# Design review: a nanobody against a CheW-like domain

The most distinctive feature of this site is a leucine on a helix of the target, greasy and exposed, with acidic residues close by. The target is the CheW-like domain-containing protein from a Chloroflexota bacterium; domains of this family are best known as adaptors in bacterial chemotaxis signalling. The binder is a nanobody of 118 residues, and its numbering here simply runs along the chain. Every structure and every outcome below is computed, and none has been measured.

Target sequence: MRVIFEDVVVPDVGSLDLSVPATPEIRISAVRARQLVGIYMGNYVGLFLHGQTLDELVVREDRVYWRVPVILSRGRQGRIGIVGAVDVDADTGELMLDDLLIAEIKENARNLTTRQALEPVG

Starting nanobody sequence: EVQLVESGGGLVQPGGSLRLSCTASGMIFSRYDIGWYRQAPGNQRELAATISSGGTTKYADSVKGRFTISRDKNTVYLQMNSLKPEDTAVYYCHLLHKGYVSPDKEYWGQGTQVTVSS

This is the structural model for those sequences.
């Protein structure tokens, strides 16, 4: 599991300040976060969109999020590619989704579907 | 589609105050770098203030101590105090979306006029 601190000022040389103003709680597991993303994607965005394993933990302001990659995967073609990621609040389970992110995920999925017209011979 | 809607501009005397708002329904502004740029006639568009997705604020030197940027879920604010004639400009709401597997995209509002006149 990787921990990512977003929007941290990283000096060329000197002290790095990673102080967190609060002690965040993890109440939603990584596995549960992946499931929540997969359920939402399949029900409301696209049938072939799934959450991927190998989640990252993201620290942003005073909150902690599971970053769940979204993959496009179709039948015998298998995993086609990553089309985005959804941050899940590790305390509440809230999916950090809005209309812009959903539209981008859909566009990326359409672009990958168009490019995969050739199947490997095999 | 992103629609950034600015409000709060107008005519004000030097030393006065205005509060600009920028809203977009269906958006969570804490996911983006968002802020205010301004453009006076004949000039290039320049940064006034930004707030990053992580909450870090940045200000142009010309507005430090007078302007304050803040946000809630779907609204970003610019509190402008001690206004000067040099602050006269069209103020644009700006949103930067950093793509996970796609290129970054910028979005702009239509702008709101701020006029500081003695």
């Amino acid at each position: 599991m990787r921990v990512i601190f977003e929007d941290v000022v990283v000096p060329d040389v000197g002290s790095l300040d990673l102080s967190v103003p609060a002690t965040p709680e993890i109440r939603i597991s990584a596995v549960r976060a992946r499931q929540l993303v997969g359920i939402y994607m399949g029900n409301y965005v696209g049938l072939f969109l799934h959450g991927q394993t190998l989640d990252e933990l993201v620290v942003r302001e005073d909150r902690v999020y599971w970053r769940v990659p979204v993959i496009l995967s179709r039948g015998r073609q298998g995993r086609i590619g990553i089309v985005g990621a959804v941050d899940v609040d590790a305390d509440t389970g809230e999916l950090m989704l809005d209309d812009l992110l959903i539209a981008e995920i859909k566009e990326n999925a359409r672009n990958l579907t168009t490019r995969q017209a050739l199947e490997p011979v095999g | 589609e992103v629609q950034l809607v600015e409000s709060g501009g107008g005519l004000v005397q030097p030393g006065g105050s205005l509060r600009l708002s920028c809203t977009a329904s269906g958006m969570i502004f804490s996911r983006y770098d968002i802020g205010w740029y301004r453009q006076a006639p004949g000039n290039q568009r320049e940064l006034a203030a930004t707030i990053s997705s992580g909450g870090t604020t940045k200000y142009a030197d010309s507005v430090k101590g007078r302007f304050t940027i803040s946000r809630d879920k779907n609204t970003v604010y610019l509190q402008m105090n001690s206004l000067k004639p040099e602050d006269t400009a069209v103020y644009y709401c700006h949103l930067l979306h950093k793509g996970y597997v796609s290129p970054d995209k910028e979005y702009w509002g239509q702008g709101t006029q701020v006029t500081v006149s003695s």

The leucine is target Leu100. In the starting model, five binder residues pack on it: Val2 from the framework, Met27 and Tyr32 from CDR1, and His97 and Tyr107 from CDR3. Around it, binder Arg31 pairs with target Asp98 and binder Lys105 with target Glu107. CDR2 reaches target Asp7 through hydrogen bonds from Ser52 and Thr56. At the far end of CDR3, Tyr100 and Val101 pack on the target strand that holds Ile82, Val83, Gly84 and Ala85. This starting design is the first running best.

## Round 1: His97Lys and Gly99Asn

As a variant of the running best, the design with His97Lys and Gly99Asn is predicted to be a far weaker binder of the target. Both swaps sit in CDR3. His97 packs on target Leu100 and Glu104 and hydrogen-bonds to Glu104, while Gly99 makes only marginal contact with Glu104. The model can't place the variant with confidence, so there are no new contacts to read. Lysine's charge should suit Glu104, so charge alone doesn't explain the drop, and the two swaps can't be separated. The running best stays.

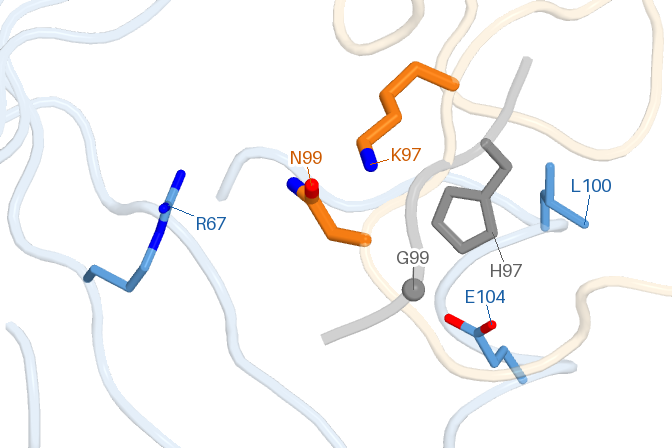
His97Lys and Gly99Asn, with the variant laid onto the earlier design's pose, near target Arg67, Leu100 and Glu104; the old side chains are gray, the new ones orange and the target's residues blue. Here and below, any dashes link polar atoms that lie close in one sampled model; a bond that most other predictions lack is treated as absent in the text.

## Round 2: His97Phe

Review note on His97Phe: probably a neutral change, by prediction. Phenylalanine gives up the histidine's hydrogen bond to target Glu104 but still packs on Leu100 and Glu104, and adds Leu101. Elsewhere, binder Lys105 gains a salt bridge with Glu104, while Arg31 loses its own with Asp98 and Ser102 its hydrogen bond to Glu104. A plausible reading is that the greasy ring makes up for the lost polar contact. The running best keeps His97.

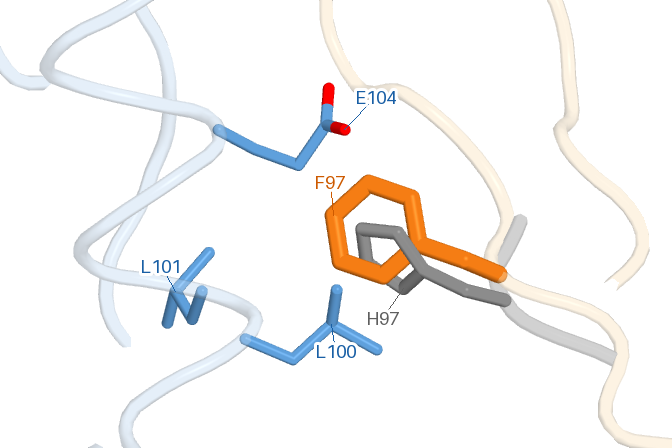
His97Phe, with target Leu100, Leu101 and Glu104.

## Round 3: Tyr100Leu

If Tyr100Leu goes ahead, the running best will be much the better binder of the target, according to the prediction. Tyr100, in CDR3, packs on target Ile82, Gly84 and Ala85. With leucine there, the modelled complex no longer settles into a trustworthy pose. This is a lone swap, so the loss belongs to it. Leucine is greasy too, but smaller and without a ring, and it probably can't fill the tyrosine's role. Tyr100 remains.

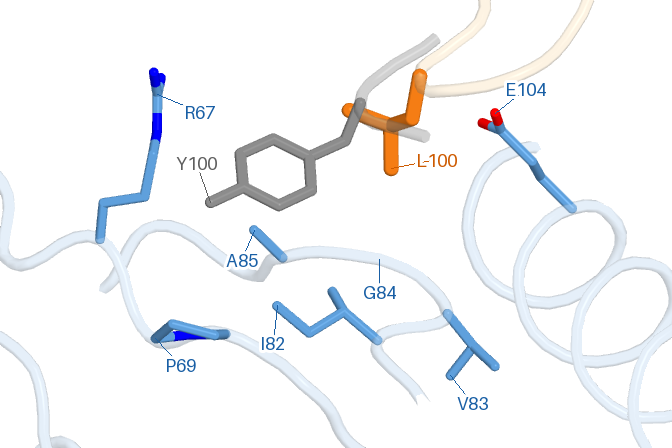
Tyr100Leu, with target Arg67, Pro69, Ile82, Val83, Gly84, Ala85 and Glu104.

## Round 4: Ser30Gly, Ser53Asn, His97Arg and Ser102Thr

With Ser30Gly, Ser53Asn, His97Arg and Ser102Thr in place, the binder appears, in the model, to underperform the running best by a wide margin. Before the swaps, CDR1 Ser30 and CDR2 Ser53 only graze the target, whereas CDR3 His97 and Ser102 both hydrogen-bond to target Glu104. Afterwards no reliable pose emerges. Four changes at once leave the cause open, though this is a second basic residue at position 97 to appear in a failing set. None is carried forward.

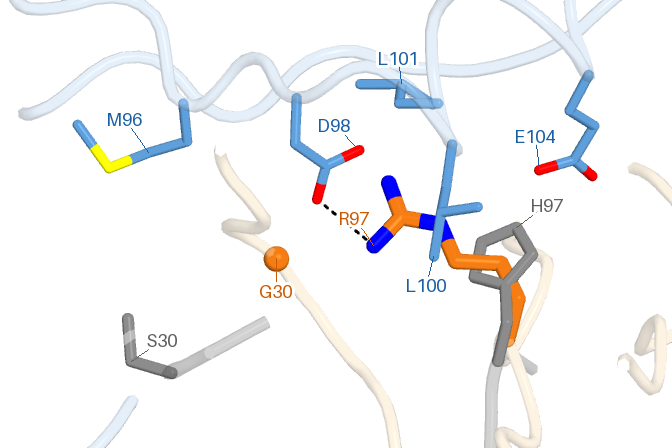
His97Arg and Ser30Gly, with target Met96, Asp98, Leu100, Leu101 and Glu104.

## Round 5: Ser53Lys and Thr56Val

Modeling suggests that, upon Ser53Lys and Thr56Val, the binder gains affinity for the target. Both swaps are in CDR2. Ser53 has only slight contact with target Glu6, Arg60 and Glu61; Lys53 forms a salt bridge with Glu6 and packs on Arg60, though it also sits near the like-charged Arg67. Thr56 gives up its hydrogen bond to Asp7, and Val56 packs on Val9 instead. The new charge pairing probably helps, but the round can't divide the credit. Both swaps go into the running best.

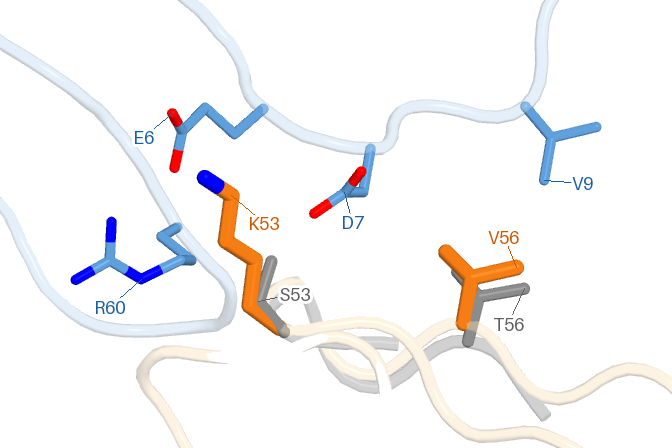
Ser53Lys and Thr56Val, with target Glu6, Asp7, Val9 and Arg60.

## Round 6: Ser52Thr

When Ser52Thr is introduced into the running best, predicted binding to the target holds steady. Ser52, in CDR2, packs on target Asp7, and Thr52 does the same. The two side chains are alike, both small and carrying a hydroxyl, which likely explains the even result. Ser52 is retained.

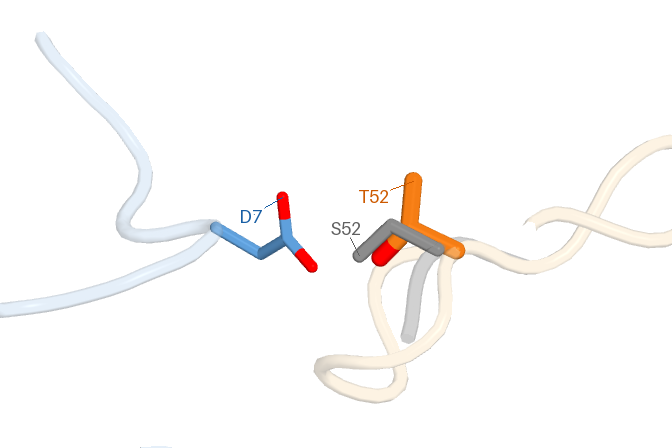
Ser52Thr, with target Asp7.

## Round 7: Gly26Arg, Ser30Asn, Ser52Ala and Val101Gln

As a variant of the running best, the design with Gly26Arg, Ser30Asn, Ser52Ala and Val101Gln is predicted to be a far weaker binder of the target. In CDR1, Arg26 packs on target Asp99 but loses the backbone hydrogen bond that Gly26 shares with it, and Asn30 touches little, as Ser30 did. In CDR2, Ala52 has only a trace of Ser52's contact with Asp7. In CDR3, Val101 packs on Ile82 and Val83, while Gln101 just brushes Ile82. Putting a polar side chain against that greasy patch may contribute, but the four swaps are not separated. The running best is unchanged.

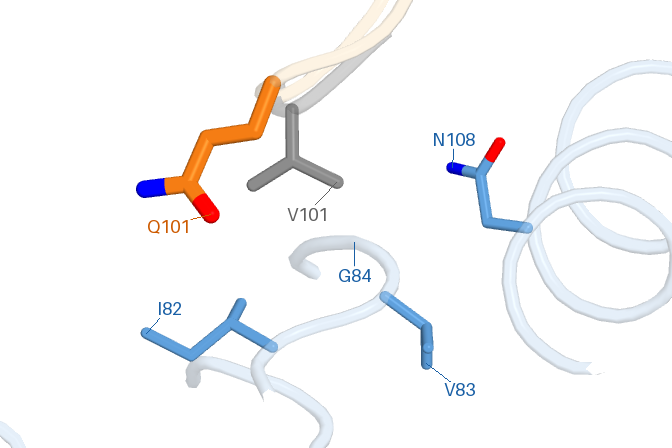
Val101Gln, with target Ile82, Val83, Gly84 and Asn108.

## Round 8: Arg31Gln, Tyr32Gly, Tyr100His and Ser102Gly

Review note on Arg31Gln, Tyr32Gly, Tyr100His and Ser102Gly: probably a worse binder, by prediction. In CDR1, Gln31 keeps a hydrogen bond to the backbone of target Met96 but loses Arg31's salt bridge with Asp98, and Gly32 drops Tyr32's contacts with Asp98 and Leu100. In CDR3, His100 packs on Arg67 and Ala85 rather than on Ile82, Gly84 and Ala85, and Gly102 no longer reaches Glu104. So much contact surface goes at once that a loss is unsurprising, but no single swap can be blamed. All four are dropped.

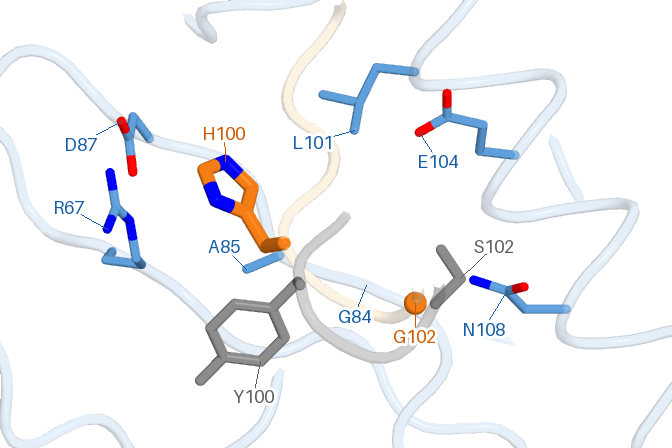
Tyr100His and Ser102Gly, with target Arg67, Gly84, Ala85, Asp87, Leu101, Glu104 and Asn108.

## Round 9: Val56Thr and His97Tyr

If Val56Thr and His97Tyr go ahead, the running best will be the better binder of the target, on the computed ranking. Val56Thr restores the starting residue in CDR2, trading the packing on target Val9 for a faint touch of Asp7. In CDR3, Tyr97 still packs on Leu100 and Glu104 but lacks His97's hydrogen bond to Glu104. The loss of greasy contact at position 56 may matter, yet the pair leaves this unsettled. Val56 and His97 stay.

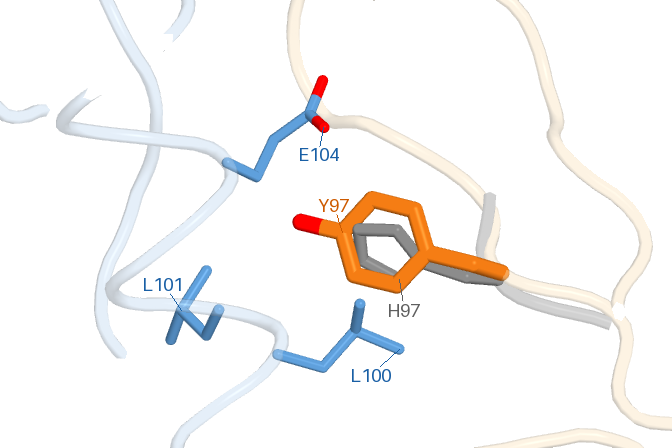
His97Tyr, with target Leu100, Leu101 and Glu104.

## Round 10: Ser52Asn and Gly54Gln

With Ser52Asn and Gly54Gln in place, the binder appears, in the model, to underperform the running best. Both positions are in CDR2. Asn52 hydrogen-bonds to the backbone of target Asp7, where Ser52 packs on that residue. Gly54 has a backbone hydrogen bond to Asp7; Gln54 replaces it with side-chain hydrogen bonds to the backbones of Glu6 and Glu61, and packs on Glu6, Asp7 and Arg60. On paper the variant has more contacts, so the contacts don't explain the decline. The running best keeps Ser52 and Gly54.

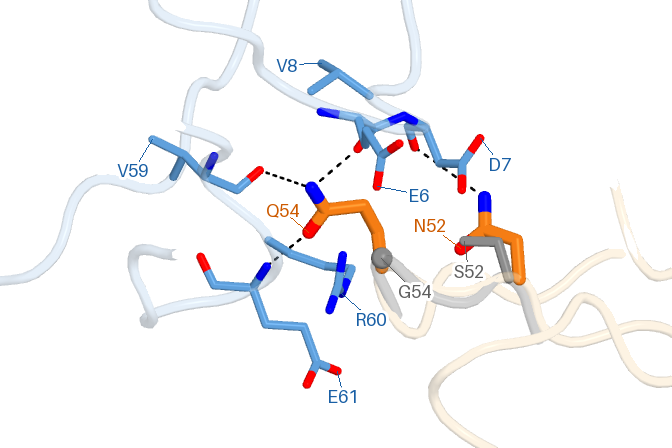
Gly54Gln and Ser52Asn, with target Glu6, Asp7, Val8, Val59, Arg60 and Glu61.

## Round 11: Gly26Tyr, Tyr32Asn, Gly99Val and Tyr107Leu

Modeling suggests that, upon Gly26Tyr, Tyr32Asn, Gly99Val and Tyr107Leu, the binder loses a great deal of affinity for the target. Two of the replaced residues, CDR1 Tyr32 and CDR3 Tyr107, pack on target Leu100; Gly26 shares a backbone hydrogen bond with Asp99, and Gly99 is nearly idle. The variant has no dependable modelled pose. Removing two aromatic rings from around Leu100 is a likely part of the trouble, though the set can't prove it. None of the four is adopted.

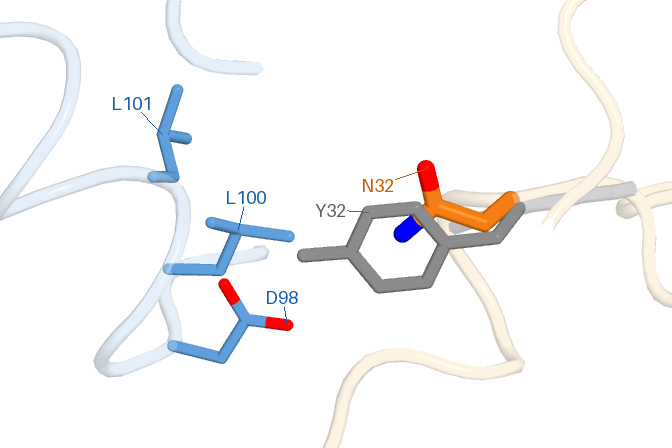
Tyr32Asn, with the variant laid onto the earlier design's pose, near target Asp98, Leu100 and Leu101.

## Round 12: Gly26His, Gly54Asp, Gly55Tyr and Tyr100Trp

When Gly26His, Gly54Asp, Gly55Tyr and Tyr100Trp are introduced into the running best, predicted binding to the target declines sharply. The first lies in CDR1, the next two in CDR2 and the last in CDR3. Gly54 has its backbone hydrogen bond to target Asp7, so Asp54 would bring a negative charge towards another, a plausible handicap. Again the model offers no firm pose, and the effect of Trp100 can't be told apart from the rest. The running best stands.

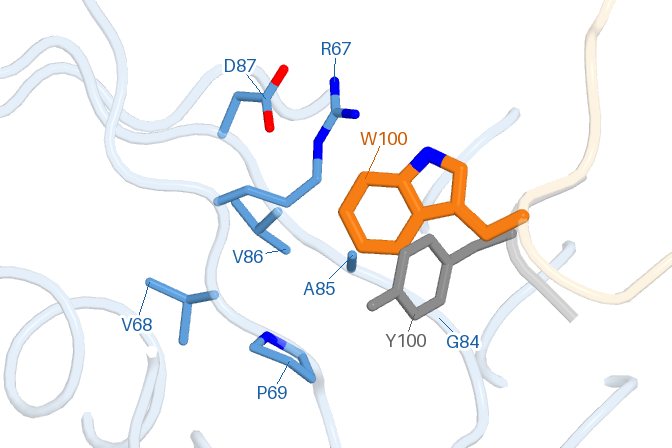
Tyr100Trp, with the variant laid onto the earlier design's pose, near target Arg67, Val68, Pro69, Gly84, Ala85, Val86 and Asp87.

## Round 13: Arg31Met

As a variant of the running best, the design with Arg31Met is predicted to be a stronger binder of the target. Arg31, in CDR1, has a salt bridge with target Asp98, a hydrogen bond to the backbone of Met96, and packing on Met96 and Leu101. Met31 gives up both polar contacts and packs on Met96, Leu97, Asp98 and Leu101. The likely reason is that a flexible, greasy side chain suits this largely greasy patch better than a charged one. Met31 joins the running best.

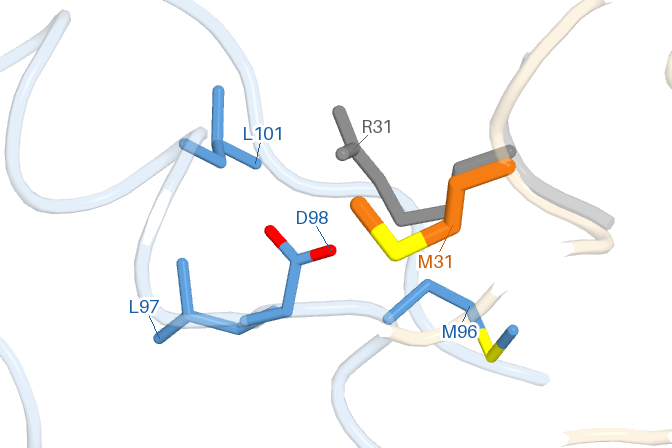
Arg31Met, with target Met96, Leu97, Asp98 and Leu101.

## Round 14: Gly26Arg, Ile28Lys, Phe29Leu and Ser30Ile

Review note on Gly26Arg, Ile28Lys, Phe29Leu and Ser30Ile: probably a better binder, by prediction. All four are in CDR1. Arg26 keeps the backbone hydrogen bond with target Asp99 and now packs on it. Lys28 keeps its own backbone hydrogen bond to Asp98 and adds a salt bridge with Glu94, side-chain hydrogen bonds to the backbones of Leu95 and Leu97, and packing on Leu97. Leu29 has no steady contact, as Phe29 had none, and Ile30 barely meets Met96. Basic side chains beside acidic residues plausibly drive the gain, but no swap is tested alone. All four are carried forward.

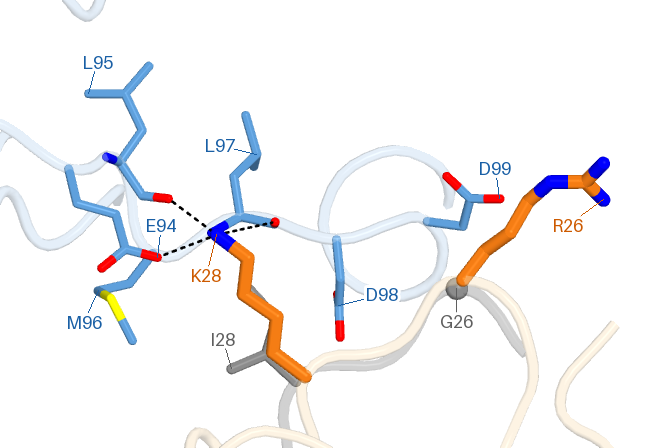
Ile28Lys and Gly26Arg, with target Glu94, Leu95, Met96, Leu97, Asp98 and Asp99.

## Round 15: Tyr32Leu and Gly54Phe

If Tyr32Leu and Gly54Phe go ahead, the running best will be by far the better binder of the target, according to the prediction. CDR1 Leu32 still packs on target Asp98, but loses Tyr32's hydrogen bond to it and the packing on Leu100. CDR2 Phe54 gathers new packing on Arg60, Glu61, Arg63, Tyr65 and Met96. The whole binder shifts, and Val2 and Arg26 lose their contacts with Leu100 and Asp99. The bulk of Phe54 may push the binder out of place, but the pair doesn't show which swap does the harm. Neither is kept.

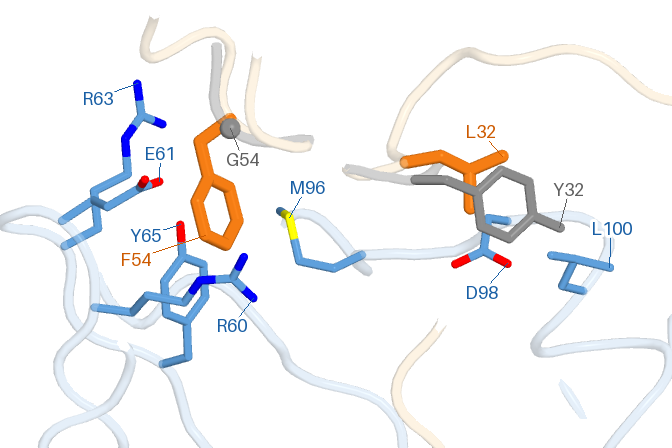
Gly54Phe and Tyr32Leu, with the old binder laid onto the new pose, near target Arg60, Glu61, Arg63, Tyr65, Met96, Asp98 and Leu100.

## Round 16: Tyr32Leu

With Tyr32Leu in place, the binder appears, in the model, to underperform the running best by a wide margin. This isolates one half of the previous pair, and it is enough for a large loss by itself. Leu32 packs on target Asp98 and Leu100, but the hydrogen bond to Asp98 is gone. The pose shifts again, and Val2 and Arg26 lose the same contacts as before. Leucine has neither the ring nor the hydroxyl of tyrosine, and this site probably needs at least one of them. Tyr32 stays.

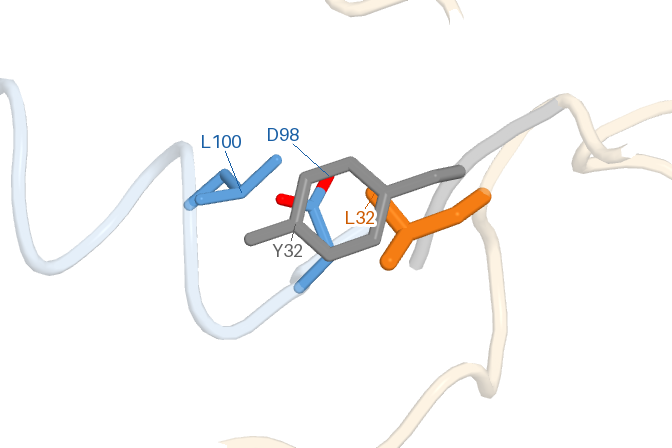
Tyr32Leu, with the old binder laid onto the new pose, near target Asp98 and Leu100.

## Round 17: Arg26Lys

Modeling suggests that, upon Arg26Lys, the binder retains its affinity for the target. At this CDR1 position, lysine keeps both the backbone hydrogen bond with target Asp99 and the packing on it. Both side chains are long and positively charged, which probably makes them interchangeable next to an aspartate. Arg26 remains in the running best.

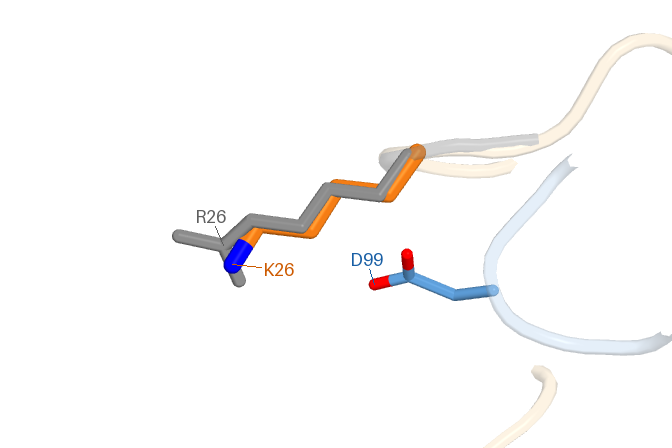
Arg26Lys, with target Asp99.

## Round 18: Met31Ser

When Met31Ser is introduced into the running best, predicted binding to the target declines sharply. Met31 packs on target Met96, Leu97, Asp98 and Leu101; Ser31 only grazes Asp98. The pose shifts, and although Tyr32 picks up hydrogen bonds to the backbones of Asp99 and Leu100, Arg26 loses its contacts with Asp99. Serine is probably too small and too polar to cover this greasy patch. Met31 stays.

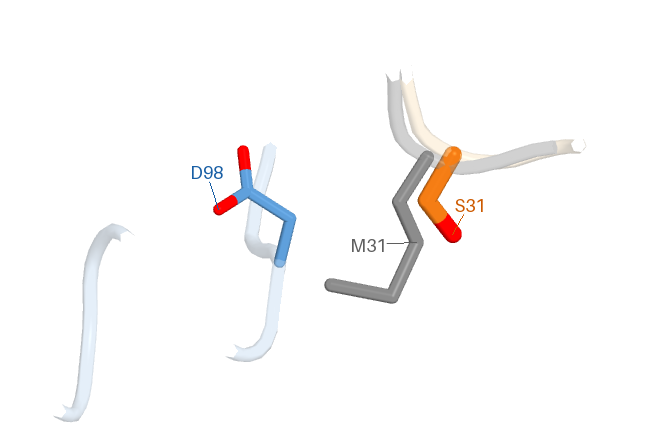
Met31Ser, with the old binder laid onto the new pose, near target Asp98.

## The best design

The overall best is the running best from round 14, carrying Gly26Arg, Ile28Lys, Phe29Leu, Ser30Ile, Arg31Met, Ser53Lys and Thr56Val. It is predicted to bind far better than the starting design, and its modelled interface is confident.

Best design sequence: EVQLVESGGGLVQPGGSLRLSCTASRMKLIMYDIGWYRQAPGNQRELAATISKGGVTKYADSVKGRFTISRDKNTVYLQMNSLKPEDTAVYYCHLLHKGYVSPDKEYWGQGTQVTVSS

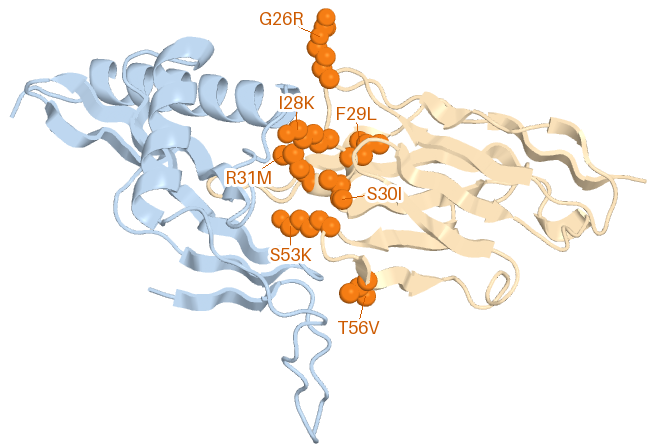
The whole final complex, with the target in pale blue, the binder in pale orange, and the side chains that differ from the start as orange spheres.

## What this target wants from a binder

The predictions favor a binder that covers target Leu100 with aromatic and greasy side chains and sets basic ones against the surrounding acids. Tyr32 is the clearest anchor: leucine alone costs a great deal there, and the sets containing glycine or asparagine also lose. Position 31 wants a long, greasy side chain, since methionine beats arginine and serine fails badly, both as lone swaps.

At position 26, arginine and lysine look equal beside target Asp99. Lys28 is well matched to Glu94, but it arrives with three other swaps, and Arg26 also appears in a losing set, so their separate worth is unproven. In CDR2, Lys53 near Glu6 and Val56 near Val9 are favored as a pair. Position 52 accepts serine or threonine. Gly54 is best left alone, because glutamine, aspartate and phenylalanine all appear in losing sets, though never by themselves.

In CDR3, Tyr100 should stay: leucine alone is heavily penalised, and histidine and tryptophan fare badly in company. Position 97 tolerates histidine or phenylalanine against Leu100, while sets with lysine or arginine lose heavily and one with tyrosine loses plainly. Val101, facing Ile82 and Val83, probably wants to remain greasy, and Tyr107 probably aromatic, but each rests on a single mixed round.

What to avoid, then, is trimming the side chains that cover the greasy surface, or judging a swap by its number of contacts alone. Round 10 adds contacts and still loses in the prediction.